# Fitting a nanobody to an ArsR-type helix-turn-helix protein

This site on an HTH arsR-type domain-containing protein mixes exposed hydrophobic side chains with acidic and other polar groups. A binder has to cover the greasy surface without stranding those polar groups away from hydrogen-bond partners. Every structure and outcome here is a computer prediction, and no binding has been measured.

Target: MTTAVELPLRERGVCCAPRLRLPAEKVDELSSVLKALADPTRLQMAVILRDAKEPVCICDLTGSFDLSQPTVSHHMAKLREAGLIESQKHGIWTLYSLRRDLSPATRRVLGALG

Starting nanobody: EVQLVESGGGLVQAGGSLRLFCAASGFTFSSHYMAWLRQAPGKRREWVALINPIGGTNHAKSVKDRFTISRDNAKNTVSLQMNSLKPEDTAIYFCAKVEFRKGKMKESWGQGTQVTVSS

A model of the two together, with the target as the first chain:
Amino acid sequence: MTTAVELPLRERGVCCAPRLRLPAEKVDELSSVLKALADPTRLQMAVILRDAKEPVCICDLTGSFDLSQPTVSHHMAKLREAGLIESQKHGIWTLYSLRRDLSPATRRVLGALG
Amino acid sequence: EVQLVESGGGLVQAGGSLRLFCAASGFTFSSHYMAWLRQAPGKRREWVALINPIGGTNHAKSVKDRFTISRDNAKNTVSLQMNSLKPEDTAIYFCAKVEFRKGKMKESWGQGTQVTVSS
């Protein structure tokens, strides 16, 4: 049985100090996601992956962004480290997609990006 | 009918250069991923370089900075510039058409062109 943080009801004439609102593990998850998205290029890449109907090839990212392969790989590593994406390799065919097991909170963050 | 015809192979000294060409027909070239792959004697076929319809590329680590894939959509050709060749680059090189359908990769390739790098 997990003990949840309980927020007090406000009573007339009594003021409560603010309480921590999110569990620590959710804070860690969302913070990591937001840090990974705090780059204009990486934000665009995340939106492309969010909206893609098929996995996206590394060559599609190098082509559309006019970036080198190592630069694209660096950005993808940041998204992967945040738990946002997964990859499949067929030799040099690296294909990226959003992870299918994203939390509802993370999906809402991605959905807010436009 | 899809046809992929490779040319430009031959014998070259280590440190030398070659340029491979692939003439493509029988499909809408400008909308397809293209690639080079190679097969050395007794080894599995391996991918060397790939190029998407608009010129985005990726190269195998073993050939990075030495080989460059390019395409000419007006002429329906794919090229592979090979510089600083090493004996381990010796292989039959194949041009490939690649497409993705329902999450699966499908490829077609030609008969290949032999590249032999002498030490």

Numbering is sequential along each chain, with no antibody scheme applied. At the start, the nanobody's three binding loops (CDR1 to CDR3) and framework W47 gather around target C59, I92 and W93, with target E54 and D60 supplying the acids. Each candidate is built on, and compared with, the best design so far, called the working design.

## Candidate 1

The mutations are Y to I at position 33 (CDR1) and M to D at position 105 (CDR3). Binder Y33 lies against target C59, D60 and W93 and hydrogen-bonds to D60, while binder M105 covers target H90 and W93.

The pair leaves the nanobody a far weaker predicted binder and is dropped. No reliable pose emerges, but losing a hydrogen-bond donor and putting charge against aromatic rings could both be costly.

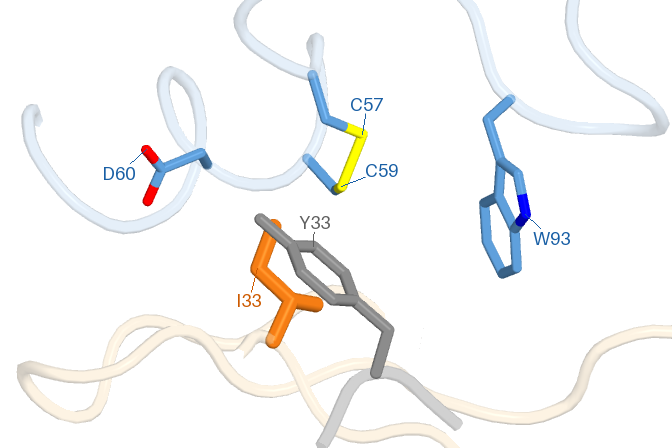
Y to I at position 33, with the old side chain gray, the new one orange, and target C57, C59, D60 and W93 blue. In every panel, a dashed line is a polar contact in that particular model; the discussion ignores those that don't recur across predictions.

## Candidate 2

Next come I to S at position 54 (CDR2) and M to V at position 105. The isoleucine only grazes target G63 and S64; the methionine meets target H90 and W93.

With these mutations, affinity will probably stay put, so neither is kept. The serine has no stable contact and the valine reaches only target H90. New packing between binder F100 and target C57 may compensate.

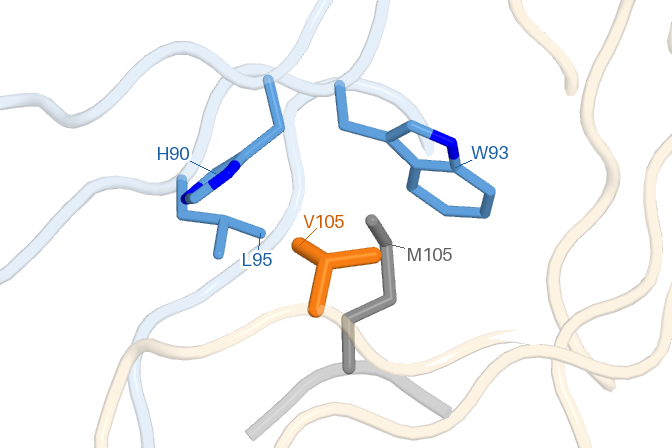
M to V at position 105, beside target H90, W93 and L95.

## Candidate 3

This candidate pairs T to V at position 57 (CDR2) with K to M at position 102 (CDR3). The threonine's backbone hydrogen-bonds to target T62, and the lysine brushes target E54.

The substitutions are predicted to be neutral and are set aside. Valine keeps the T62 bond and methionine's backbone bonds to E54. Backbone contacts plausibly depend little on these side chains.

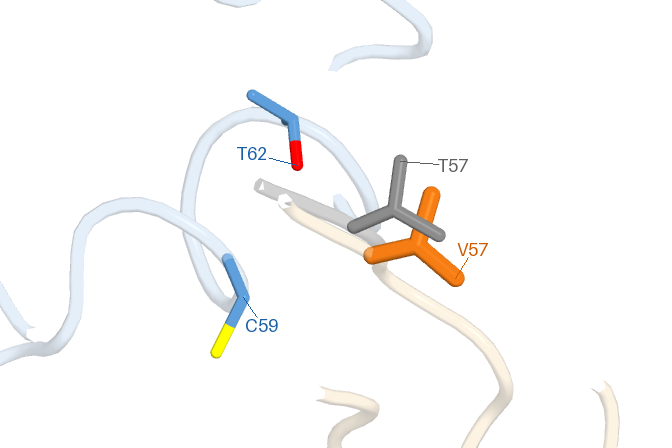
T to V at position 57, near target C59 and T62.

## Candidate 4

Y to S at position 33 removes the ring beside target D60 and W93. N to R at position 58 (CDR2) replaces an amide that contacts target I58 and hydrogen-bonds to target Q69 and the I92 backbone.

With both introduced, predicted affinity falls and the working design stands. The pose is too uncertain to assign a cause.

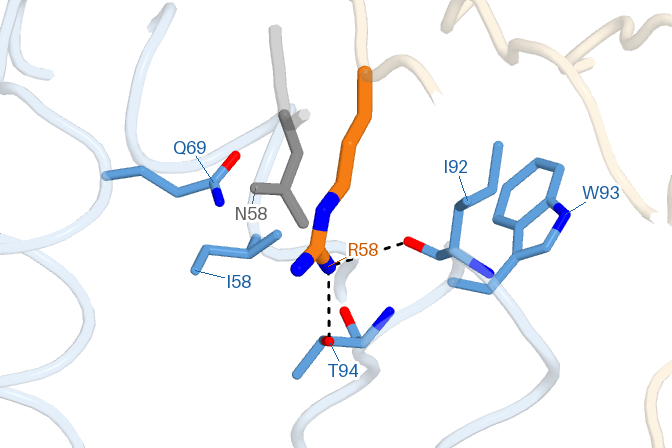
N to R at position 58, among target I58, Q69, I92, W93 and T94.

## Candidate 5

CDR2 receives L to F at position 50 and N to R at position 52. The leucine rests on target C59, I92 and W93; the asparagine hydrogen-bonds to target D60 and the C59 backbone.

These leave an about equally good predicted binder and are not retained. Phenylalanine adds target C57 and arginine forms a salt bridge with D60. Binder Y33, however, loses packing against C59 and D60, so gains and losses may cancel.

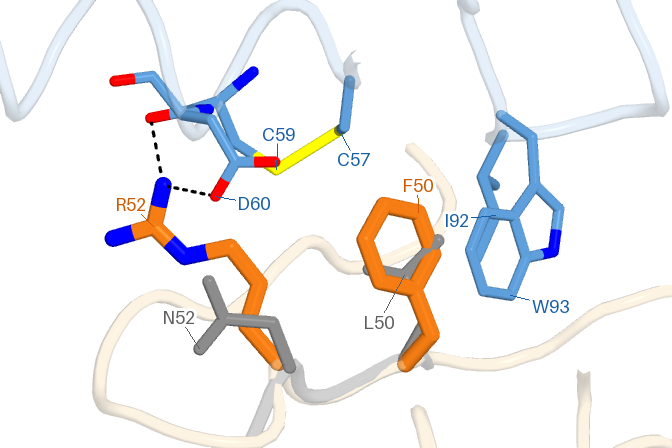
L to F at position 50 and N to R at position 52, with the old binder overlaid on the new pose, near target C57, C59, D60, I92 and W93.

## Candidate 6

Here I to R at position 54 accompanies F to I at position 100 (CDR3). The old isoleucine skims target G63 and S64, and the phenylalanine sits on target W93 and L95.

Affinity is expected to increase, and this becomes the working design. Binder R54 finds no steady partner, and binder I100 keeps only L95. Binder K102 gains a backbone bond to target E54 and binder M105 reaches L95, suggesting a better-seated CDR3, though neither mutation is tested alone.

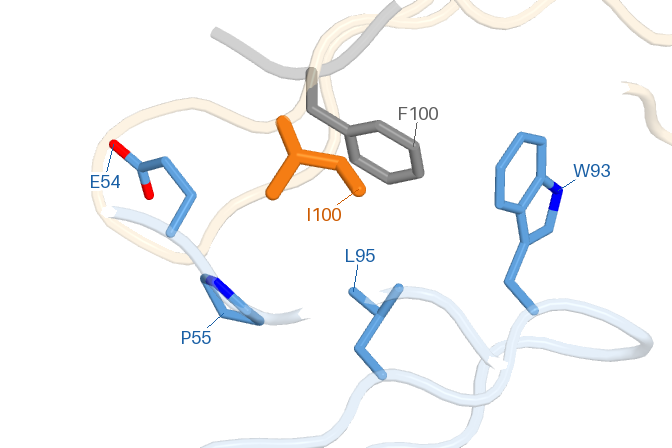
F to I at position 100, with target E54, P55, W93 and L95.

## Candidate 7

CDR3 takes V to A at position 98 and K to G at position 102. The valine touches target W93, and the lysine's backbone bonds to target E54.

The substitutions are neutral for modelled affinity and are not carried forward. Both contacts survive, which may explain the tolerance, although binder M105 slips off target L95.

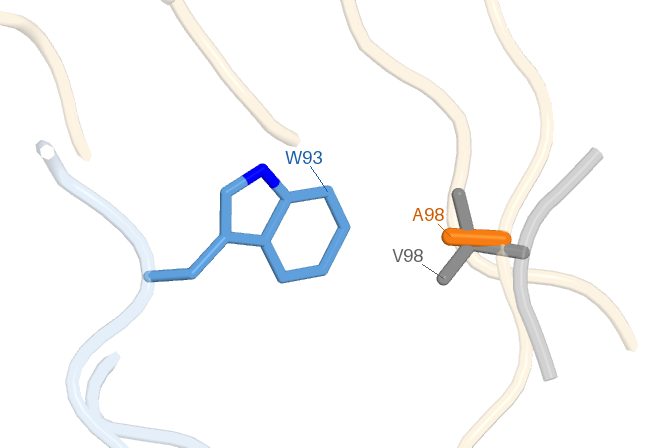
V to A at position 98, next to target W93.

## Candidate 8

N to R at position 52 now comes with V to L at position 98. The asparagine bonds to target C59 and D60, and the valine abuts target W93.

With these introduced, predicted affinity falls sharply and both are discarded. There is no dependable pose. Since candidate 5 tolerates the arginine, crowding by leucine is plausible but unproven.

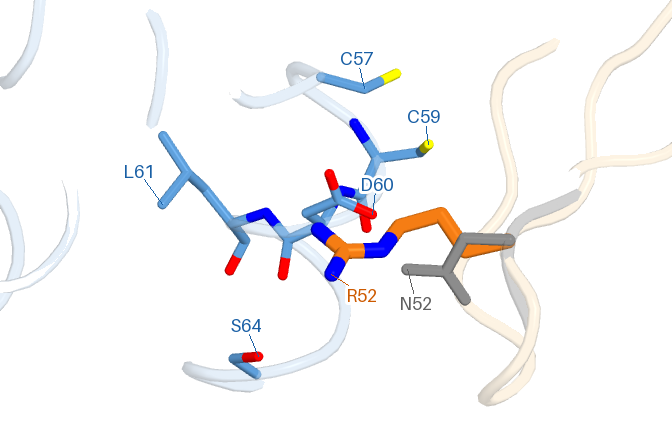
N to R at position 52, overlaid on the earlier design's pose, near target C57, C59, D60, L61 and S64.

## Candidate 9

The single mutation is G to V at position 103 (CDR3), where the backbone hydrogen-bonds to target E54.

It leaves a weaker predicted binder, so glycine stays. Valine loses that bond and only grazes target Q88, although binder I100 gains target W93. The loop probably needs a backbone shape that a branched residue disfavors.

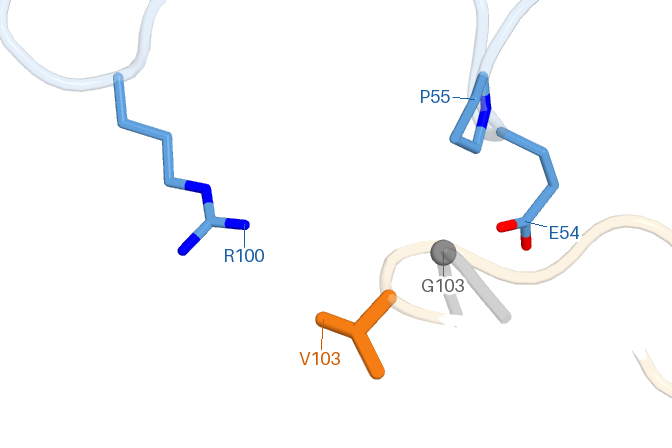
G to V at position 103, with target E54, P55 and R100.

## Candidate 10

H to R at position 59 (CDR2) alters a residue that, in the working design, just brushes target I92.

Affinity is expected to stay put, and histidine remains. Arginine makes the same marginal contact, suggesting that this side chain contributes little.

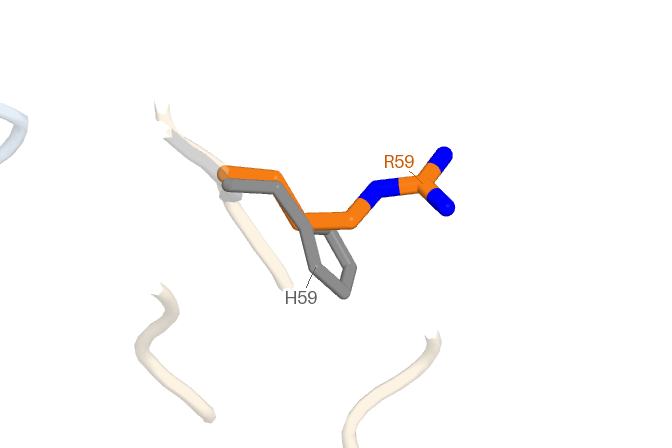
H to R at position 59, with no target residue close enough to draw.

## Candidate 11

N to Q at position 58 joins K to G at position 102. The asparagine hydrogen-bonds to the backbone of target I92, and the lysine's backbone to target E54.

The substitutions enhance predicted affinity, and both enter the working design. Glycine preserves the E54 bond, while glutamine only lightly touches target I58, Q69 and I92. These contacts do not explain the gain.

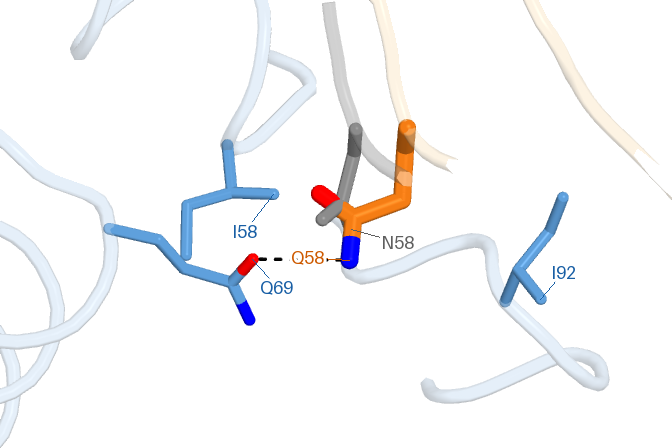
N to Q at position 58, beside target I58, Q69 and I92.

## Candidate 12

The mutations are L to H at position 50 and R to N at position 101 (CDR3). The leucine covers target C59, I92 and W93; the arginine scarcely reaches target E54.

With both introduced, computed affinity falls steeply and the pair is dropped. Each new residue keeps the old partners, but binder I100 loses target P55. Burying polar histidine in a hydrophobic patch is a likely cost.

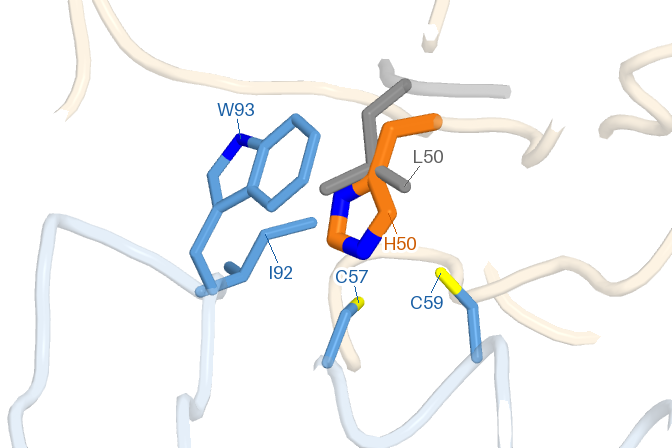
L to H at position 50, facing target C57, C59, I92 and W93.

## Candidate 13

Y to F at position 33 removes just a hydroxyl. The tyrosine currently contacts target C57, C59, D60 and W93 and hydrogen-bonds to D60.

This leaves a weaker predicted binder, so tyrosine stays. The ring keeps its other partners but loses D60, and binder G103 loses a backbone bond to target Q88. Because the mutation stands alone, it points to the value of the hydroxyl's bond with the acid.

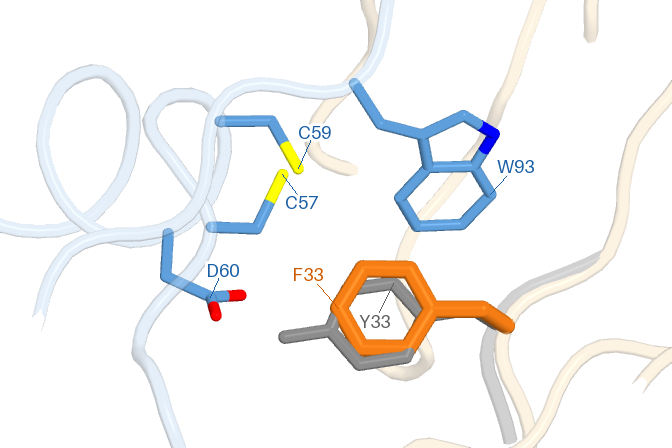
Y to F at position 33, against target C57, C59, D60 and W93.

## Candidate 14

G to N at position 56 (CDR2) adds a side chain where glycine hardly meets target C59.

Affinity is expected to increase, and the mutation joins the working design. Asparagine settles against target G63. Binder Q58 gains a bond to the target I92 backbone, while binder N52 loses one to the target C59 backbone. The added contacts appear to outweigh that loss.

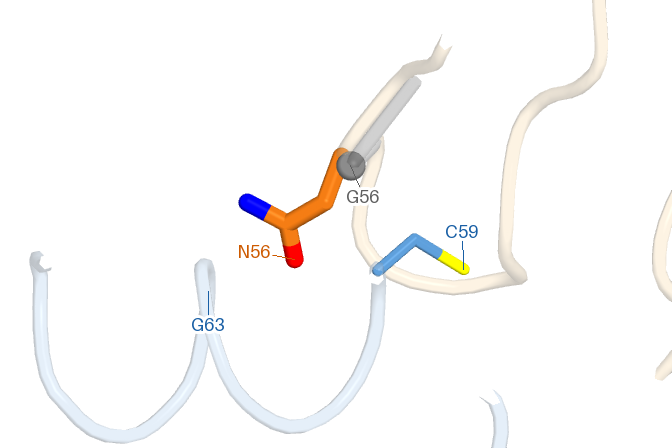
G to N at position 56, near target C59 and G63.

## Candidate 15

N to F at position 52 is combined with I to F at position 100. The asparagine touches target C59 and hydrogen-bonds to D60; the isoleucine lies on target P55 and L95.

The substitutions greatly reduce predicted affinity and are rejected. No trustworthy pose results. The starting nanobody accommodates F100, so suspicion falls on position 52, where a bulky ring cannot replace the hydrogen bond.

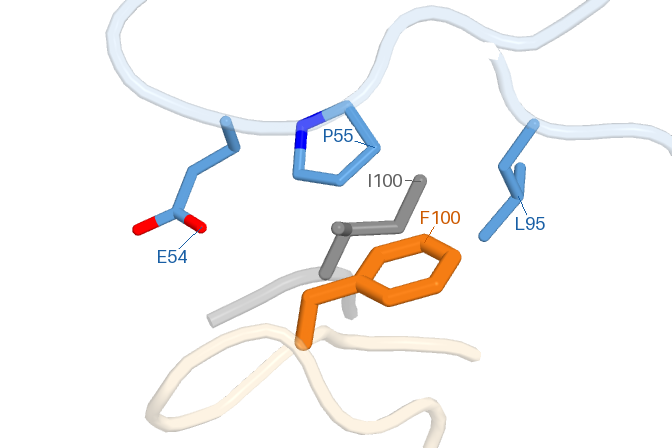
I to F at position 100, overlaid on the earlier design's pose, with target E54, P55 and L95.

## Candidate 16

L to F at position 50 now accompanies G to Y at position 102. The leucine contacts target C59, I92 and W93, and the glycine's backbone bonds to target E54.

With these introduced, modelled affinity falls and neither is kept. Those contacts persist and phenylalanine adds target C57, but binder Y33 loses C59, as in candidate 5. The ring may crowd Y33, though that earlier candidate's neutral outcome leaves the cause open.

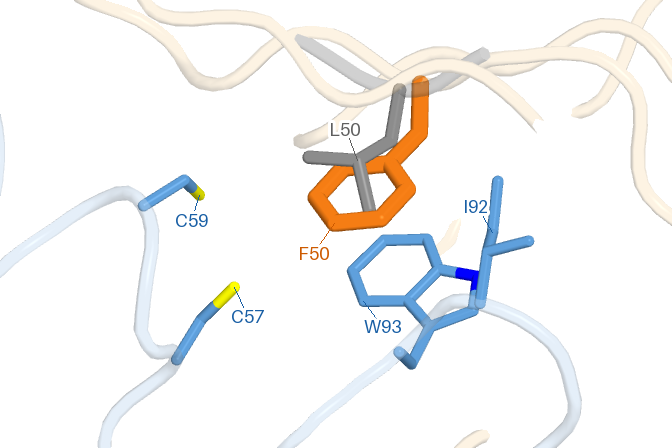
L to F at position 50, among target C57, C59, I92 and W93.

## Candidate 17

Y to R at position 33 is paired with G to Q at position 103. The tyrosine spans target C57, C59, D60 and W93, and the glycine's backbone bonds to target E54 and Q88.

The pair leaves a far weaker predicted binder and is dropped. Arginine keeps W93 and forms a salt bridge with D60 but loses both cysteines; glutamine bonds only to Q88. The charge pair apparently cannot repay these losses.

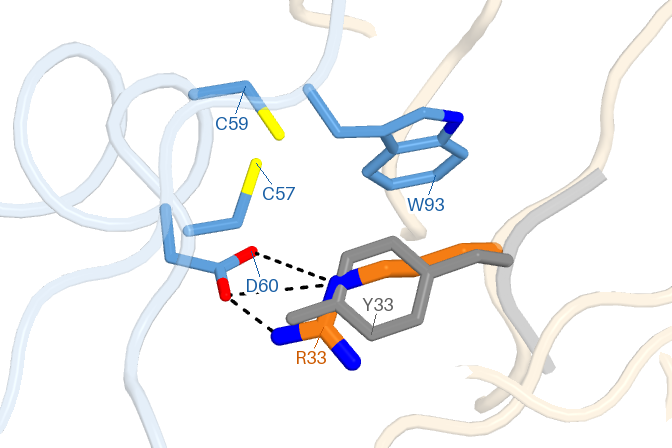
Y to R at position 33, beside target C57, C59, D60 and W93.

## What this target wants from a binder

Candidate 14 ranks highest, with a confidently modelled interface and far better predicted binding than the start. It carries I to R at position 54, G to N at position 56, N to Q at position 58, F to I at position 100 and K to G at position 102.

Final nanobody: EVQLVESGGGLVQAGGSLRLFCAASGFTFSSHYMAWLRQAPGKRREWVALINPRGNTQHAKSVKDRFTISRDNAKNTVSLQMNSLKPEDTAIYFCAKVEIRGGKMKESWGQGTQVTVSS

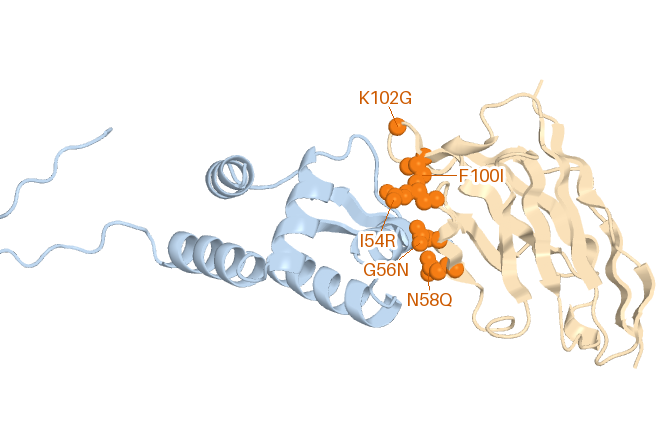
The whole final complex, with the target pale blue, the binder pale orange and side chains that differ from the start as orange spheres.

The predictions favor hydrophobic cover at the center: binder W47 and L50 over target I92 and W93, a compact residue at binder position 98 against W93, binder I100 on target P55 and L95, and binder M105 across target H90, W93 and L95.

Around that center, they favor well-placed polar groups. Binder Y33 supplies both a ring for packing and a hydroxyl for target D60, which binder N52 also engages. Binder N56 rests on target G63, and binder Q58 bonds to target Q69 and the I92 backbone. Binder glycines 102 and 103 offer their backbones to target E54.

Single mutations argue most directly against removing the hydroxyl at binder position 33 or adding a branched side chain at 103. With less certainty, paired mutations warn against polarity at 50, an aromatic ring at 52, extra bulk at 98 and negative charge at 105.